# A helical minibinder against an ABM domain-containing protein

The starting design is a helical minibinder of 87 residues that lays its second and third helices against a bacterial ABM domain-containing protein. It covers a target helix, the loop that follows, and part of the neighbouring strands.

Target sequence: MYVVIFRAQIAQLDEDYSAMAQRLRDMALQEFGCLEFHALSEGDEEIALSYWRDLEAIKAWKAQTAHLLAQNTGRARWYGAYRVEIAEISRAYGWPASRPADA

Starting binder sequence: SFEEIKSKLKRMYDVIEEDVKEKGLDEQGLKYAGEYINGLIKEAREKGSVDLEFAARMLVMILALVVIDDEEELEKLYKKLEKIVKE

Backbone model:
Amino acid sequence: MYVVIFRAQIAQLDEDYSAMAQRLRDMALQEFGCLEFHALSEGDEEIALSYWRDLEAIKAWKAQTAHLLAQNTGRARWYGAYRVEIAEISRAYGWPASRPADA
Amino acid sequence: SFEEIKSKLKRMYDVIEEDVKEKGLDEQGLKYAGEYINGLIKEAREKGSVDLEFAARMLVMILALVVIDDEEELEKLYKKLEKIVKE
């Protein structure tokens, strides 16, 4: 299992950014096999965590993200600095026990 | 001017294409970079200006998503694009 850690400074936060971010999240979960997706914001910083079974699914979703950003030239001015980290999860646990319905 | 902006955007694409091909990278990223640049040319025609500095940063992000996962290579690419922006 892999986690993608995306950390970014949002240069222009607006309704178009929020709509695109929601679209990218929904596509990951519904079309690309993302298992969980969590995003939190503080001020103009965003941290997004997504969980995946394999690296090819991550690659496919990243390609679709690039495609959508490329199509939205006048609206793609949202990001300043960003960092992407892809890590394999060696151990995961929690309490109380919870399961996604279709995990 | 529009023609100056268009010329710079086309040169940015040429720099990216050269980098991708020279390094033997997946050329699918060129499609997305080209789409972005064509959209900027249309915006420049309609509005008379575009933010070329931000465009360079977005091009680097598009390539970072698809073909380049090396921070040093991304920085080198950005410096080439920045040079065009500042002319």

From binder helix 2, Y32 rests on target A66 and H67, Y36 on target A70 and T73, and L40 on target T73. Along binder helix 3, F54 and M58 face the target loop, while I62 and L65 meet the target helix. Binder M61 reaches target F6, L69, Y79 and Y82, and binder A64 also lies against target Y82.

All structures described here, and all gains, losses and neutral effects, are computed rather than measured. Every mutation is in the binder, and each variant is made from the parent sequence, meaning the best design up to that point.

## 1. M58K

Binder M58, in helix 3, lies against A76 of the target loop. For M58K, the model expects binding to rise. The lysine packs against target L69 and donates hydrogen bonds to the backbone of target L69 and N72. Nearby, binder E43 gains a hydrogen bond to target T73, and binder F54 and I62 reach target R75 and L69, respectively.

The end of a helix exposes backbone carbonyls, and lysine probably suits this site because it can satisfy them while retaining a long nonpolar stem. M58K enters the parent sequence.

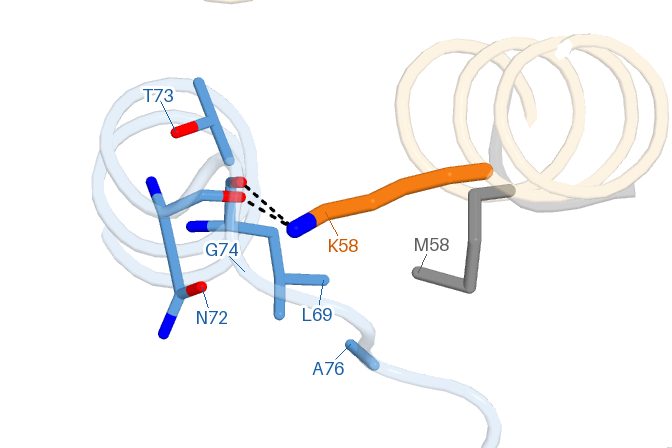
M58K, with the old side chain in gray, the new one in orange, and target L69, N72, T73, G74 and A76 in blue. Only one of the repeated predictions is pictured each time, with dashes for its possible hydrogen bonds; the text goes by what most predictions agree on, which may be fewer bonds.

## 2. E35A and L65D

Binder E35, in helix 2, hydrogen-bonds to target H67 and Q71, and binder L65, in helix 3, covers target T65 and A66. The predicted binding outlook for E35A with L65D is strongly negative. The variant cannot be placed reliably on the target. Burying a carboxylate where leucine sat is a plausible cause, although this pair alone cannot separate the mutations. Neither is kept.

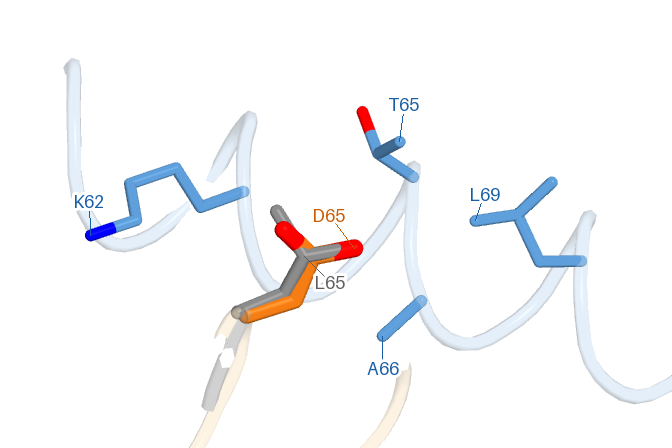
L65D, with the variant laid onto the parent's pose, beside target K62, T65, A66 and L69.

## 3. L65V

Here the binder leucine over target T65 and A66 becomes valine. Relative to the parent sequence, L65V is predicted to bind far worse. Valine still touches both residues and adds packing and a backbone hydrogen bond with target K62, so the contacts alone do not explain the loss. Its shorter, β-branched side chain may fill the space less well and weaken the helix. Leucine stays.

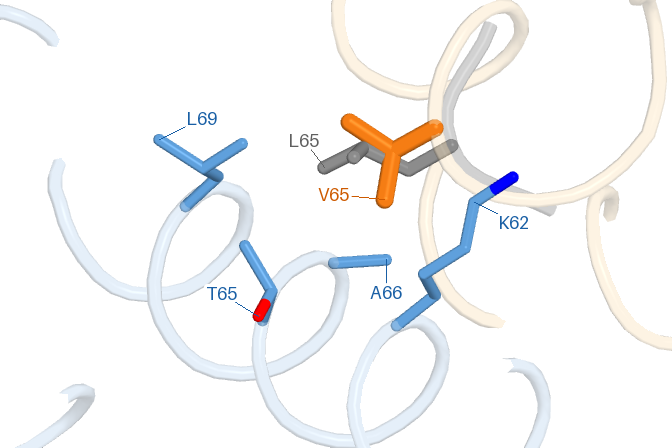
L65V beside target K62, T65, A66 and L69.

## 4. R57K

Binder R57, in helix 3, only grazes target G80. R57K is worth a look because it leaves predicted binding about the same. The lysine makes no lasting target contact, which suggests that the arginine's slight touch contributes little. The parent sequence is unchanged.

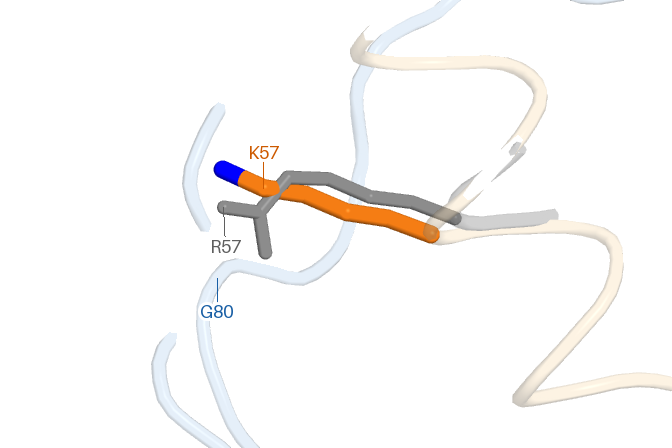
R57K near target G80.

## 5. D14E

Binder D14 lies in helix 1 and has no persistent contact with the target. For D14E, the model expects binding to hold. Glutamate keeps the charge and likewise finds no partner, which probably explains the indifference. The mutation is not carried forward.

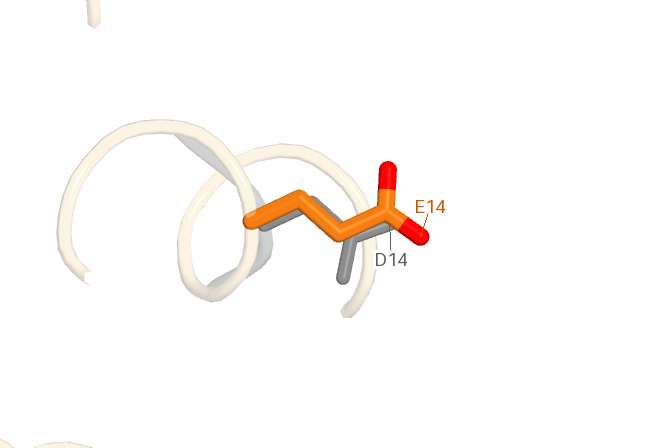
D14E, with no target residue close enough to be drawn.

## 6. L40Y

Binder L40, in helix 2, leans on T73 of the target loop. L40Y merits attention because it impairs predicted binding. Tyrosine leans on the same threonine and no other contact changes, so the cause is unclear. The larger ring finds no new partner, and leucine is retained.

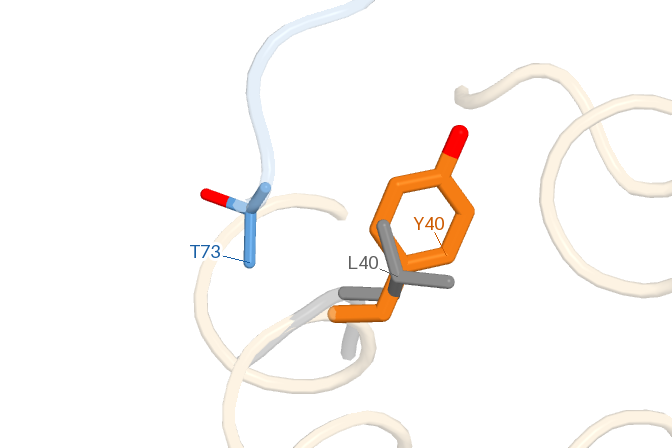
L40Y beside target T73.

## 7. I62V and V66S

In binder helix 3, I62 packs against target L69 and A70, while V66 brushes target A63 and A66. Relative to the parent sequence, the variant with I62V and V66S is expected to bind about the same. V62 keeps only target A70, and S66 just reaches target A66. Binder E43 also loses its hydrogen bond to target T73. Some trimming seems tolerable here, but neither mutation is adopted.

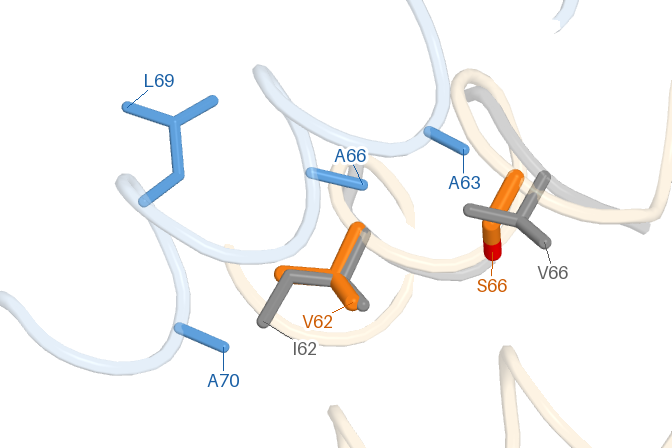
I62V and V66S with target A63, A66, L69 and A70.

## 8. Y36I

Binder Y36, in helix 2, spreads its ring over target A70 and T73. Y36I is instructive because it greatly weakens predicted binding. Isoleucine touches the same residues, but the surrounding contacts shift. Among other changes, binder I62 leaves target A70, and binder E43 trades its hydrogen bond to target T73 for a salt bridge with target R77.

A broad ring may cover these small target side chains, and set the spacing between the helices, in a way that a compact branched residue cannot. Tyrosine stays.

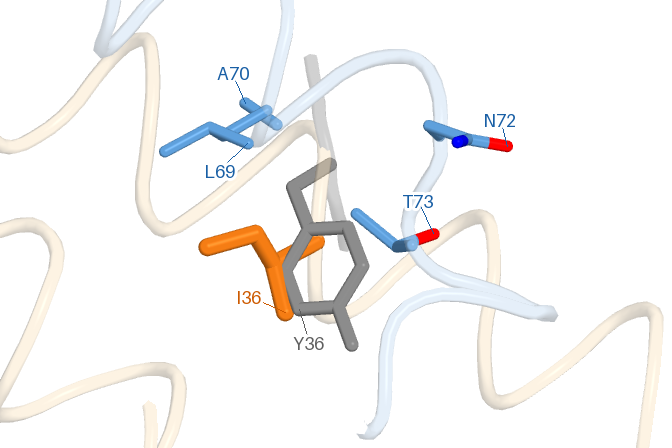
Y36I with target L69, A70, N72 and T73.

## 9. E35A

Binder E35, which hydrogen-bonds to target H67 and Q71, is now mutated alone. For E35A, the model expects binding to hold. Alanine gives up those bonds and only skims target A70. Exposed hydrogen bonds often yield little because water competes for them, and that may apply here. The result also points to L65D as the main source of damage in variant 2. The parent sequence keeps E35.

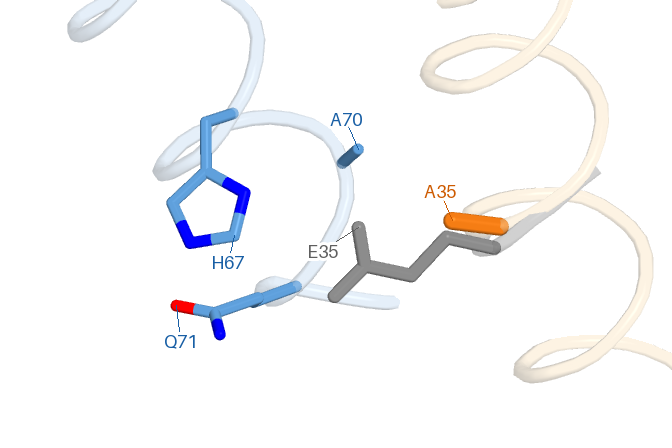
E35A with target H67, A70 and Q71.

## 10. K47N and V67D

Neither binder K47, in helix 2, nor binder V67, in helix 3, is in sustained contact with the target. The computed binding outlook for K47N with V67D is positive. The new residues make no sustained contact either. Elsewhere, binder S49 gains a hydrogen bond to target R75, and binder I62 loses target L69.

These contacts do not readily explain the gain. Both mutations make the binder more negative, which might suit a site bordered by target K62, R75, R77 and R83, but neither can be credited separately. Both enter the parent sequence.

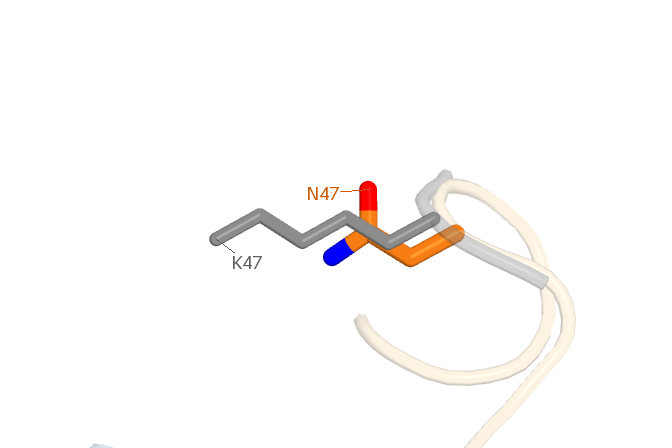
K47N, with no target residue near enough to be drawn.

## 11. E35P and L65F

In the new parent sequence, binder E35 hydrogen-bonds to target H67, and binder L65 sits among target K62, T65 and A66. Relative to that parent, E35P with L65F is predicted to bind worse. Proline has no stable target contact, while phenylalanine keeps target K62 and T65 but exchanges target A66 for F6. Proline may distort helix 2, the ring may fit poorly, or both. The pair is dropped.

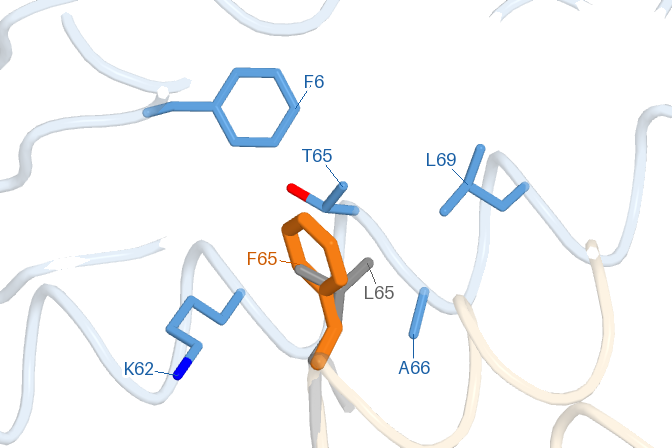
L65F with target F6, K62, T65, A66 and L69.

## 12. L40Y

Binder L40 still rests on target T73, and L40Y recurs in a parent sequence that now carries K47N and V67D. It is worth a second look because this time predicted binding hardly moves. Tyrosine again contacts target T73, while binder S49 loses a hydrogen bond to target R75. The cost of the ring apparently depends on the background, and it helps in neither case. Leucine remains.

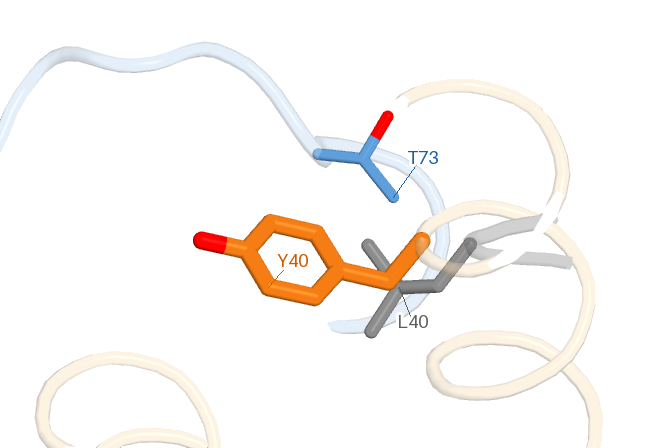
L40Y in the updated parent sequence, beside target T73.

## 13. A64F

Binder A64, in helix 3, lightly touches target K62 and Y82. For A64F, the model expects binding to stay level. The ring packs against Y82 and V84 of the target, and binder D67 forms a salt bridge with target K62, but binder M61 loses target F6. The gains at the edge may be offset by poorer seating of the methionine. Alanine is retained.

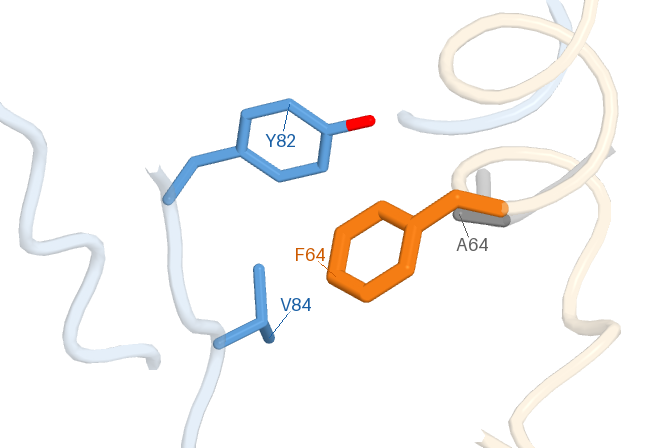
A64F with target Y82 and V84.

## 14. Y32V

Binder Y32, in helix 2, spans A63, A66 and H67 of the target helix. The predicted binding outlook for Y32V is negative. Valine keeps target A66 and H67 but no longer reaches target A63, and binder S49 loses a hydrogen bond to target R75. As at binder position 36, a wide aromatic side chain seems to cover this alanine-rich surface better than a β-branched one. Tyrosine stays.

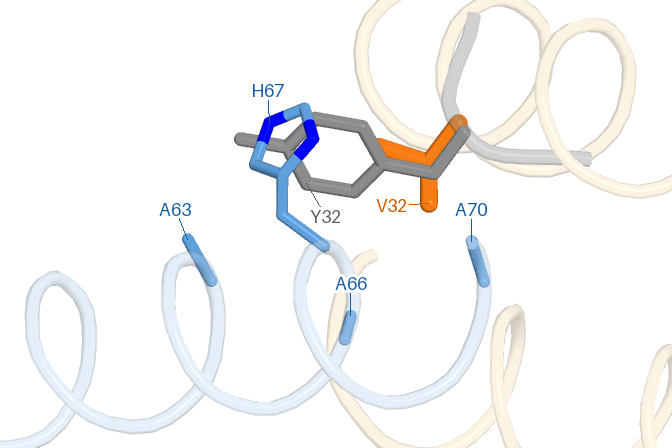
Y32V with target A63, A66, H67 and A70.

## 15. E35K and S49N

Binder E35 hydrogen-bonds to target H67. Binder S49, in the loop between helices 2 and 3, makes backbone and side-chain hydrogen bonds with target R75. Relative to the parent sequence, E35K with S49N is expected to bind far worse, and no dependable bound arrangement emerges. Reversing a charge near a basic target surface could be costly, as could disturbing the binder loop, but the effects cannot be separated. Neither mutation is kept.

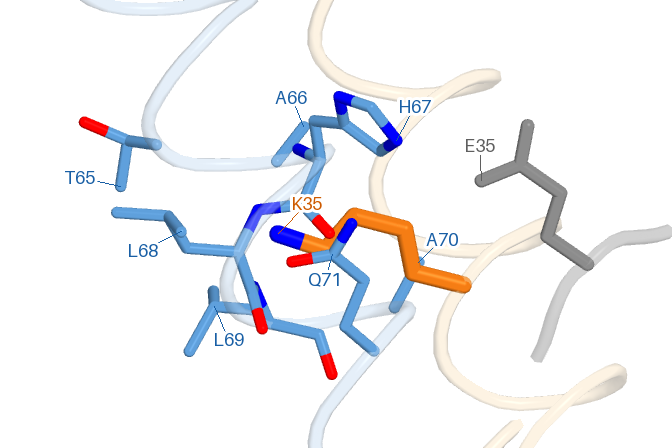
E35K, with the variant laid onto the parent's pose, beside target residues T65 through Q71.

## 16. S49A

Binder S49, the loop partner of target R75, now changes alone. S49A is informative because it leaves predicted binding essentially unchanged. Alanine has no lasting target contact, so the serine's hydrogen bonds appear dispensable. Since E35A is also tolerated, variant 15 more likely suffers from what it introduces, or from the combination, than from either lost interaction alone. The parent sequence keeps serine.

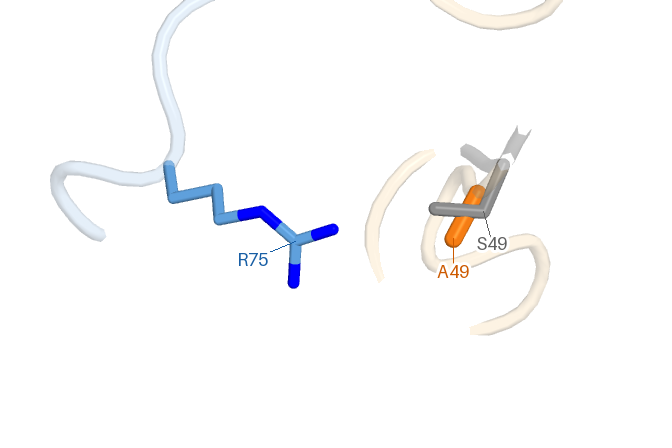
S49A beside target R75.

## 17. F54N

Binder F54, in helix 3, lies across R75, A76 and R77 of the target loop. For F54N, the model expects binding to rise. Asparagine contacts only target R77, but binder E53 now also packs against that arginine, and binder K58 gains a further hydrogen bond to target N72.

This loop is polar and charged, and a small amide may suit it better than a bulky ring, perhaps also letting the nearby binder lysine settle. F54N enters the parent sequence.

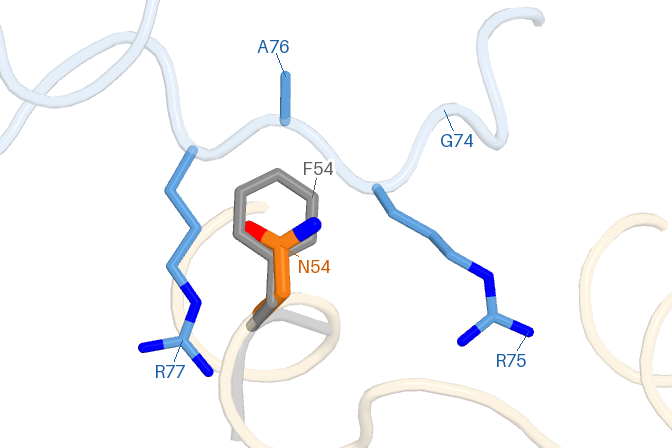
F54N with target G74, R75, A76 and R77.

## 18. E43P

Binder E43, in helix 2, now makes only glancing contact with target T73. The computed binding outlook for E43P is neutral. Proline loses that contact, while binder K58 gives up packing on target L69 and gains a hydrogen bond to the backbone of target G74. Proline usually strains a helix, but local adjustments may absorb the cost here. The mutation is not adopted.

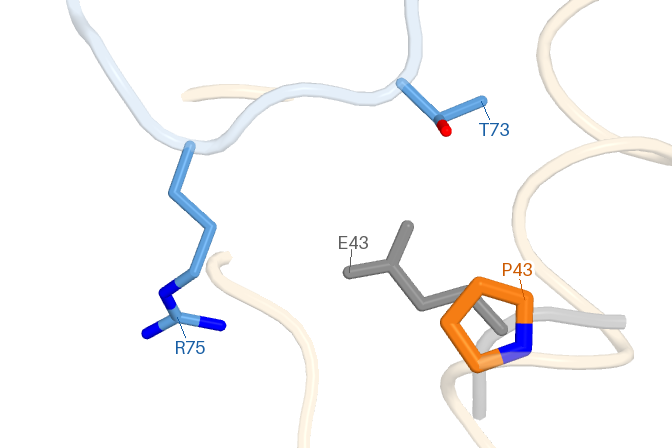
E43P with target T73 and R75.

## 19. Q28E

Binder Q28, early in helix 2, scarcely reaches target A63. Relative to the parent sequence, Q28E is predicted to bind about the same. Glutamate makes the same faint contact and forms no salt bridge, suggesting that extra negative charge does not help everywhere. Glutamine stays.

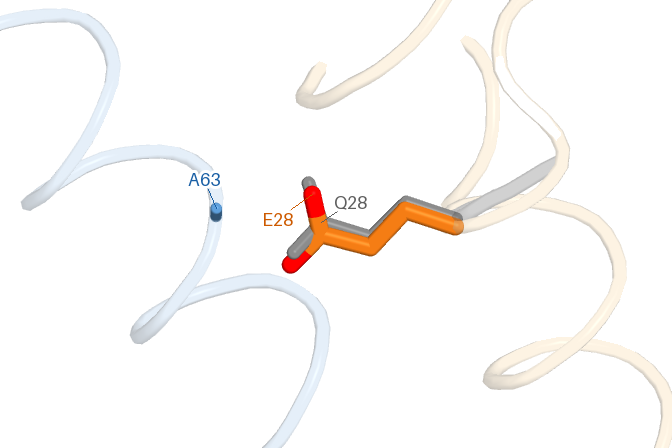
Q28E near target A63.

## The final design

The best design overall carries K47N, F54N, M58K and V67D. It is predicted to bind far better than the starting design, and its interface is modelled with confidence.

Final binder sequence: SFEEIKSKLKRMYDVIEEDVKEKGLDEQGLKYAGEYINGLIKEARENGSVDLENAARKLVMILALVDIDDEEELEKLYKKLEKIVKE

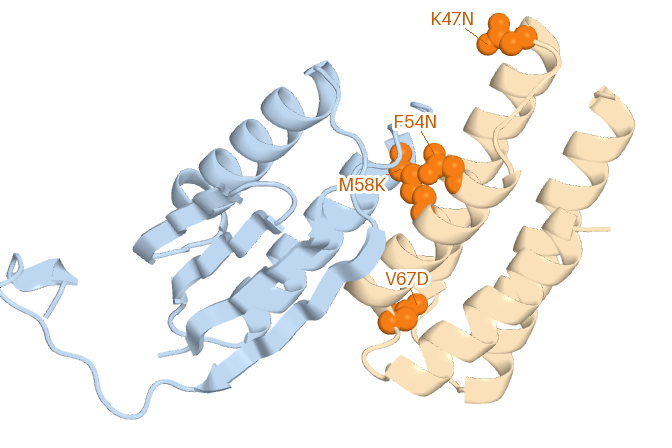
The final complex, with the target in pale blue, the binder in pale orange, and side chains that differ from the start as orange spheres.

## What this target wants from a binder

Along the target helix, the predictions favor well-fitted nonpolar cover: tyrosines at binder positions 32 and 36, and leucine at 65. Binder M61 reaches target F6, L69, Y79 and Y82 and looks central, although no variant tests it. Binder positions 62 and 66 tolerate modest trimming, while larger rings at 40 and 64 bring no predicted gain.

At the end of that helix and in the following loop, the predictions favor polar partners: lysine at binder position 58, bonding to target N72, and asparagine rather than phenylalanine at 54. Acidic residues may complement the basic rim, where binder D51 pairs with target R77 and binder E71 with target R83. K47N and V67D are favored together, whereas the hydrogen bonds from binder positions 35 and 49 appear individually expendable.

The predictions argue against β-branched replacements at binder positions 32, 36 and 65, even when they touch much the same target residues, and probably against aspartate at 65. They also disfavor E35P combined with L65F, and E35K combined with S49N.